# Mutating a nanobody against a Micromonosporaceae transcriptional regulator

The target was a transcriptional regulator from Micromonosporaceae.

Target sequence: MSEPDGFNRIIHSAGRLRVCAALSAAAEVEFSVLQNNVGLSASALSKQVHVLLDAGYVSQQRDPVDSRRIWLSLTGAGQAAYRGHLAALHAITGTDPTRQG

Starting nanobody, numbered sequentially along the chain: QVQLVESGGGSVQAGGSLRLSCAASGRTSSIIAMAWFRQAPGKERENVAVIFIFVDLTYYAESVKGRFTISRDNAKNTVYLQMNSLKPEDTAVYYCAALVFAGDSDDDNGWALYWGQGTQVTVSS

All structures and changes in binding were predicted by computer, and none was measured experimentally.

1. The first round made the binder mutation F101Y, and the modelled interaction became much weaker. In the starting design, F101 in the CDR3 loop lay against target H12, S13 and A14. The mutant could not be placed reliably on the target, so its contacts were unknown. Tyrosine adds only a hydroxyl, which suggested that the site lacked either room or a hydrogen-bonding partner for it. The starting design remained the running best.

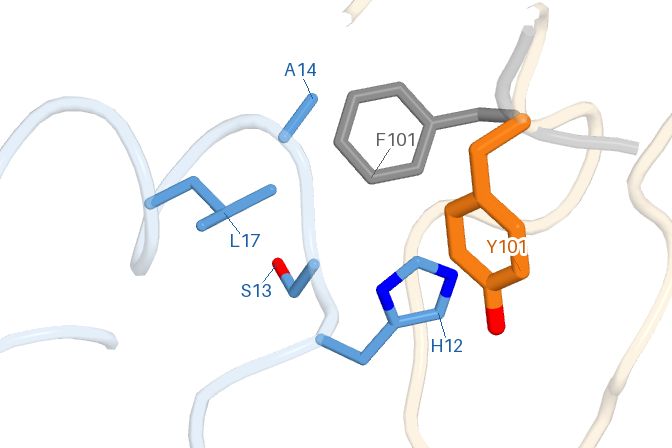
Binder mutation F101Y, with the old side chain in gray, the new one in orange and target H12, S13, A14 and L17 in blue. The close-ups each come from a single predicted structure, whose polar contacts are dashed; the text goes by what most predictions agree on, which may be fewer bonds.

2. Combining V50D in CDR2 with S105Y in CDR3 greatly weakened the modelled interaction. V50 had rested against target T93, while S105 had no stable contact. No dependable arrangement of the new complex emerged. Burying a charge in place of valine may have been costly, but the bulky tyrosine could also have contributed.

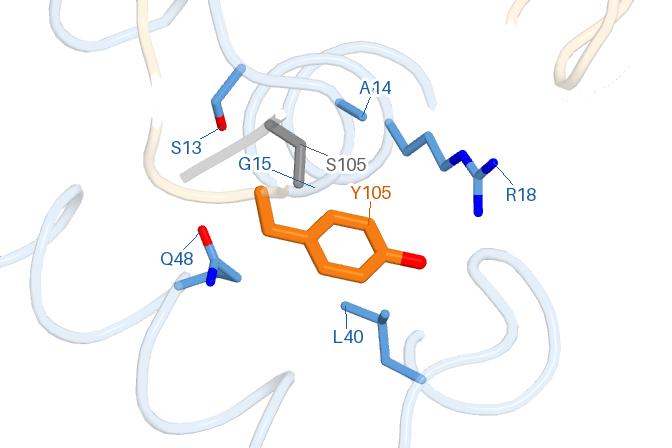
Binder mutation S105Y with target S13, A14, G15, R18, L40 and Q48.

3. With N109E and L113I, both in CDR3, the modelled interaction grew stronger. N109 had made a backbone hydrogen bond to target H12, whereas E109 lay against target S13 and hydrogen-bonded to the backbone of A14. L113 had only grazed target I92, but isoleucine, which branches closer to the backbone, settled against it. Either change could have supplied the gain, and both were carried forward in the running best.

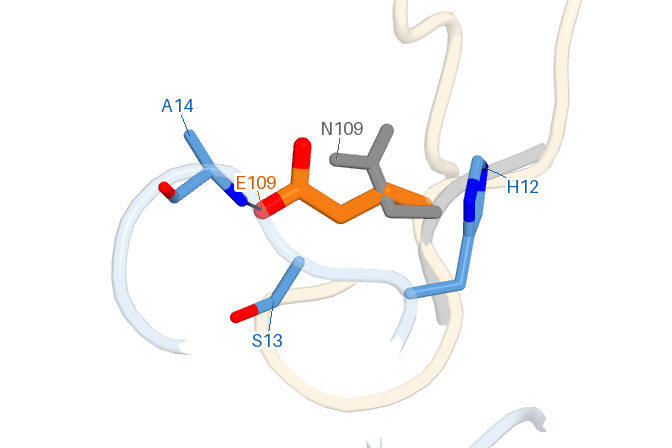
Binder mutation N109E with target H12, S13 and A14.

4. F101T left the modelled interaction far weaker than in the running best. There, F101 contacted target H12, S13, A14 and L17; threonine reached only H12 and S13. Binder I32 gained contacts with target L17 and L89, while a salt bridge from binder D108 to target R9 disappeared. The small polar side chain probably could not fill the space left by the ring.

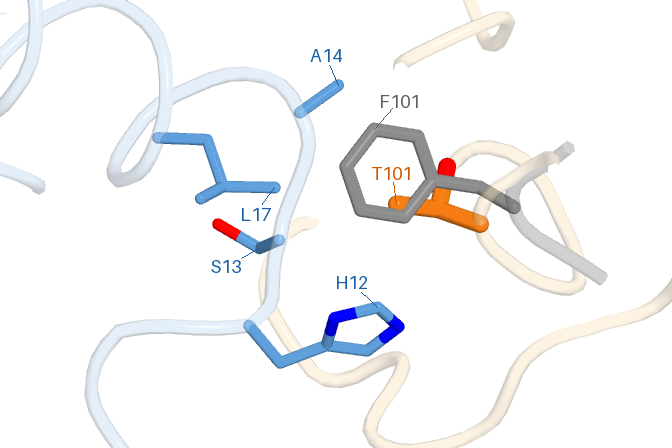
Binder mutation F101T beside target H12, S13, A14 and L17.

5. The CDR2 mutation F54Y weakened the modelled interaction. F54 had leaned on target L17, and tyrosine reached A14 and R18 as well. Binder W111 also gained contact with target P4, although binder D108 lost its salt bridge to target R9. The broader contacts did not explain the decline; one possibility was the cost of stripping water from the new hydroxyl.

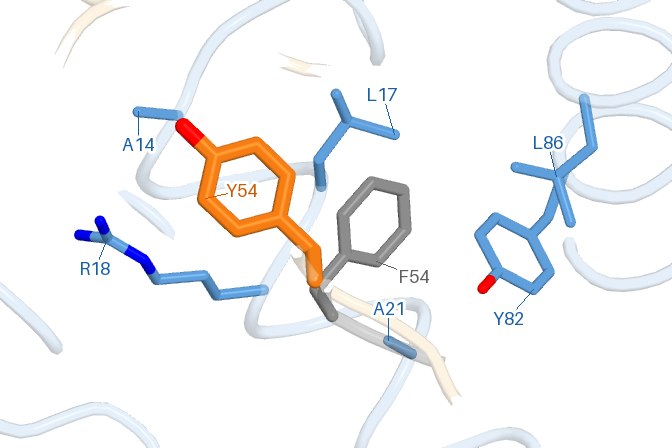
Binder mutation F54Y with target A14, L17, R18, A21, Y82 and L86.

6. When L99A and F101E were made together, the modelled interaction weakened sharply. Binder L99 had contacted target L89 and T93, and F101 had covered target H12, S13, A14 and L17. The mutant's position on the target was uncertain. Both mutations removed hydrophobic bulk from CDR3 and one added a charge, so either could have done the damage.

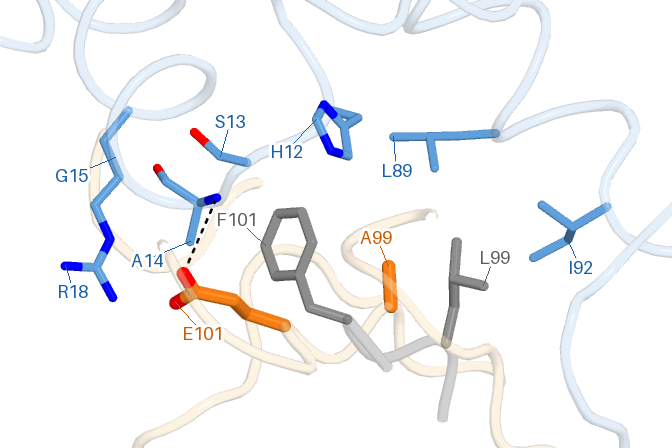
Binder mutations L99A and F101E with target H12, S13, A14, L89 and I92.

7. E109T left the strength of the modelled interaction about the same. Threonine gave up the glutamate's contacts with target S13 and A14 and merely brushed F7, R9 and H12. Binder F101 also lost target L17, and binder D108 lost its salt bridge to target R9. These contacts therefore seemed dispensable here, which cast doubt on the salt bridge as an explanation for rounds 4 and 5. The running best kept E109.

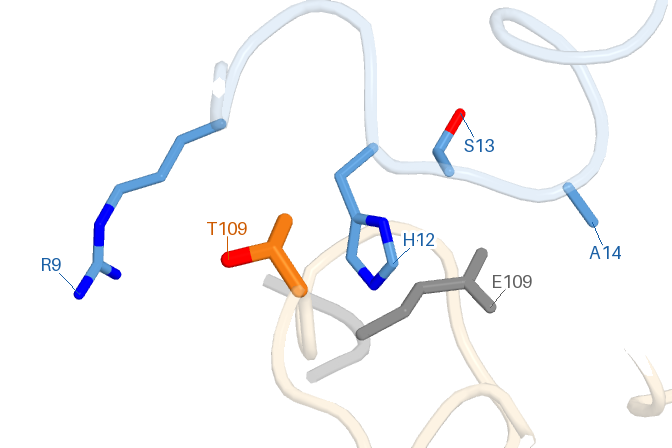
Binder mutation E109T near target R9, H12, S13 and A14.

8. The CDR2 pair F54W and Y59T gave a weaker modelled interaction. Tryptophan retained target L17 and added R18, while threonine kept the tyrosine's contact with target H90 and added a hydrogen bond to it. Nearby, however, binder F52 lost its contact with target L86. Resizing these side chains may have disturbed the fit of CDR2, though their effects could not be separated.

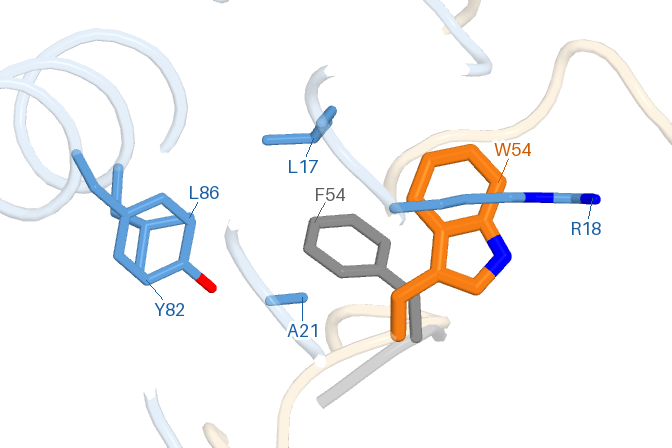
Binder mutation F54W with target L17, R18, A21, Y82 and L86.

9. After I32K in CDR1 and G110Q in CDR3, the modelled interaction was much weaker. I32 had lightly touched target H12, L17 and L89, and G110 had made a backbone hydrogen bond to target H12. The predicted complex was too uncertain to interpret. Lysine may have been unwelcome beside the leucines, or the loop may have needed a backbone shape that glycine adopts most easily.

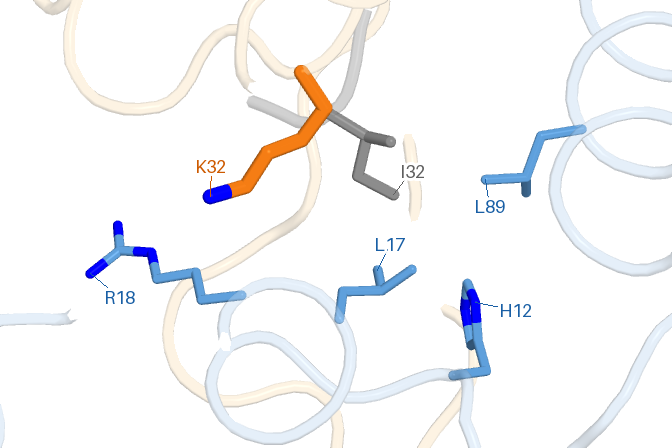
Binder mutation I32K with target H12, L17, R18 and L89.

10. W111M in CDR3 made the modelled interaction weaker. Methionine preserved the tryptophan's contacts with target F7 and I92 and added H12, while binder L99 gained target I92. However, the backbone hydrogen bond from binder G110 to target H12 was lost. The broad, rigid tryptophan ring may have held this part of the loop in position better than a flexible chain could.

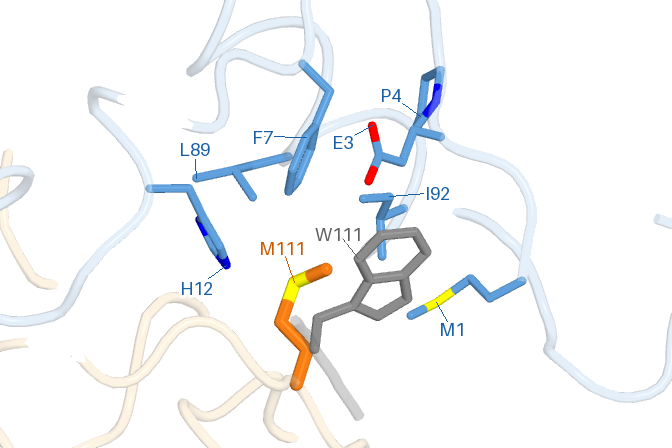
Binder mutation W111M with target residues including F7, H12, L89 and I92.

11. The CDR1 mutation A33L strengthened the modelled interaction. Alanine had scarcely reached target T93, whereas leucine sat against both L89 and T93. The larger hydrophobic side chain probably filled spare room beside this target helix. That apparently outweighed the contacts lost by binder N47, V50 and F52, with target G94, T93 and H90 respectively. A33L joined N109E and L113I in the running best.

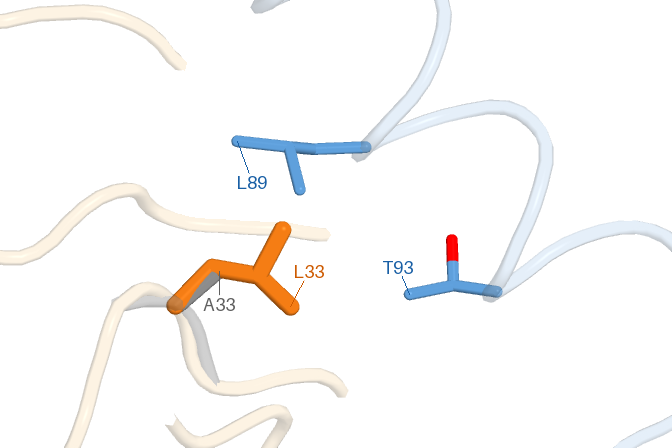
Binder mutation A33L beside target L89 and T93.

12. Introducing F52Y and D108L produced a weaker modelled interaction. Binder F52 had spanned target L86 and L89; tyrosine kept L86 and hydrogen-bonded to its backbone, but lost L89. In this background, neither aspartate nor leucine at binder position 108 held a lasting contact. Binder F37 gained target G94, binder N47 hydrogen-bonded to target H90, and binder I113 lost target P97. The new hydrogen bonds may not have repaid the lost hydrophobic packing, but neither mutation was tested alone.

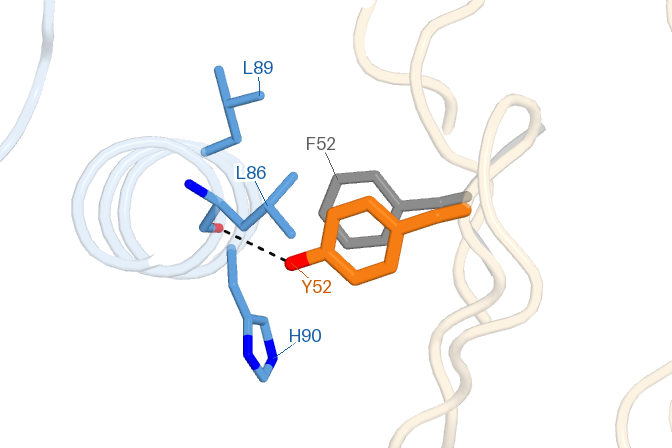
Binder mutation F52Y with target L86, L89 and H90.

13. With F101S, the modelled interaction became far weaker. Where the ring had covered target H12, S13, A14 and L17, serine only skimmed H12 and A14, and binder F54 also lost target L17. Binder S29 gained a backbone hydrogen bond to target R18, and binder I32 and V50 met target L17 and T93 respectively. As with threonine, contacts elsewhere seemed unable to replace the ring.

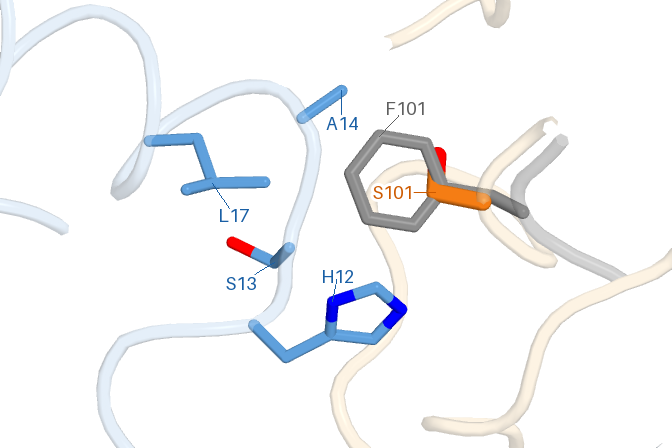
Binder mutation F101S with target H12, S13, A14 and L17.

14. E109T together with I113Q made no appreciable difference to the strength of the modelled interaction. By now E109 only grazed target H12, as did its replacement. I113 had rested on target P97, whereas glutamine lay against target T93 and hydrogen-bonded to the backbones of I92 and G94. Binder I32 gained target L89, and binder F37 and W115 gained target G94. This looked like an even exchange of contacts, and the running best was retained.

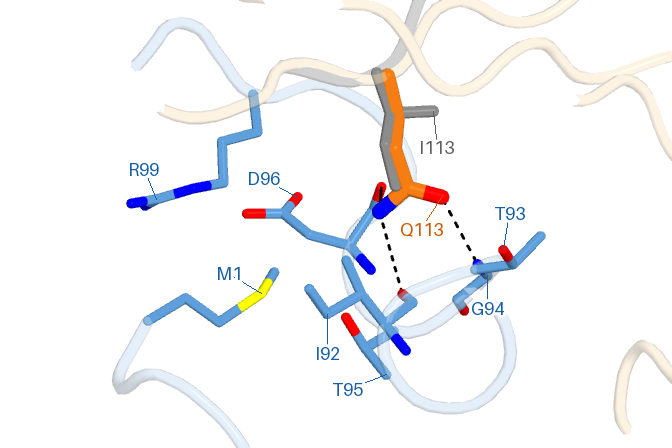
Binder mutation I113Q with target residues including I92, T93 and G94.

15. Pairing F52I with F101M weakened the modelled interaction severely. Isoleucine lost target L89 and kept only a faint contact with L86. Methionine retained target H12 and S13 but lost A14 and L17, while binder F37 gained target P97. Both replacements were hydrophobic, suggesting that the size and flat shape of a ring mattered at one or both positions.

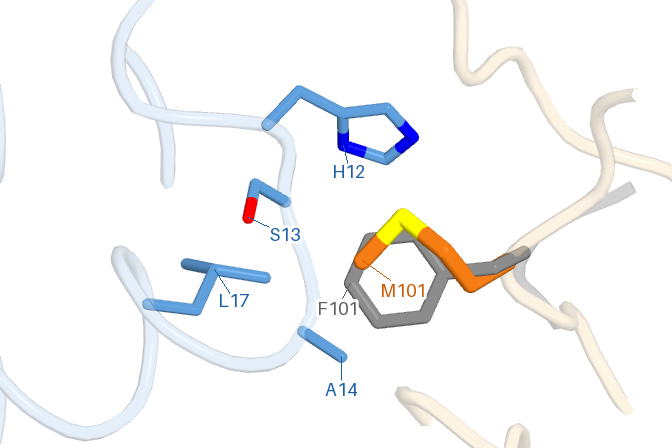
Binder mutation F101M near target H12, S13, A14 and L17.

16. With F54Y and Y59F, the modelled interaction held roughly steady. Y54 kept target L17 and added R18, and F59 lay against target H90 as the tyrosine had. F54Y alone had been unfavorable in round 5, so either Y59F or the intervening A33L may have offset its cost; the contacts did not show which. Neither new mutation was carried forward.

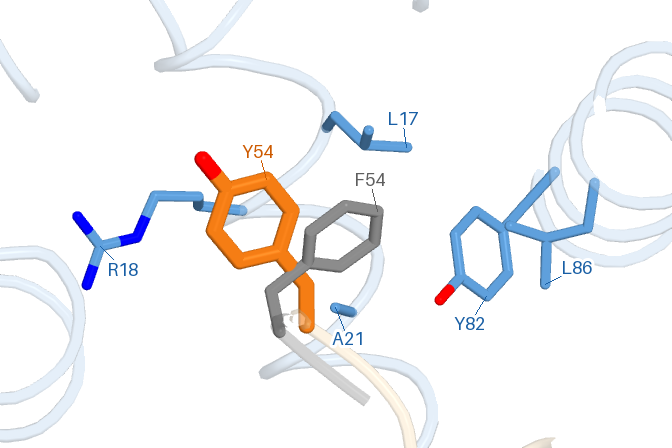
Binder mutation F54Y with target L17, R18, A21, Y82 and L86.

The best design overall came from round 11 and carried A33L, N109E and L113I. Its modelled interaction was much stronger than that of the starting nanobody, and its interface was predicted with confidence.

Final sequence: QVQLVESGGGSVQAGGSLRLSCAASGRTSSIILMAWFRQAPGKERENVAVIFIFVDLTYYAESVKGRFTISRDNAKNTVYLQMNSLKPEDTAVYYCAALVFAGDSDDDEGWAIYWGQGTQVTVSS

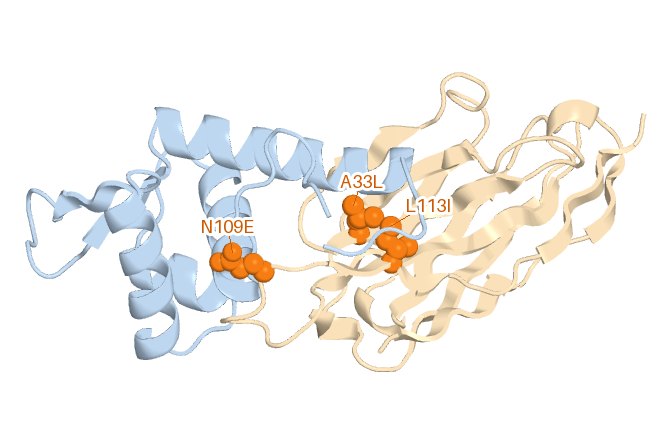
The final complex, with the target in pale blue, the binder in pale orange and the side chains of A33L, N109E and L113I as orange spheres.

Against this target, the predictions favored well-fitted hydrophobic side chains. The clearest preference was for phenylalanine at binder position 101, facing target H12, S13, A14 and L17. The target helix bearing L86, L89, H90 and T93 was covered by binder L33, F37, V50, F52, Y59 and L99, and replacing alanine with leucine at 33 was the only gain traceable to a single mutation. The predictions also favored phenylalanine at binder 54, against target L17, and tryptophan at binder 111, against target F7, I92 and the C-terminal tail. Beside it, binder G110 supplied a backbone hydrogen bond to target H12.

Binder positions 109 and 113 appeared more permissive: glutamate with isoleucine improved the predicted interaction, and threonine with either isoleucine or glutamine did about as well. The predictions argued against replacing F101, even with tyrosine, and against exchanging W111 for methionine. Charges at binder positions 32, 50 and 101 and substitutions at 52, 99 and 110 also fared poorly, although all were tested only in paired mutations. Extra hydrogen bonds or broader contacts were no guarantee of a stronger modelled interaction, particularly when existing hydrophobic packing was lost.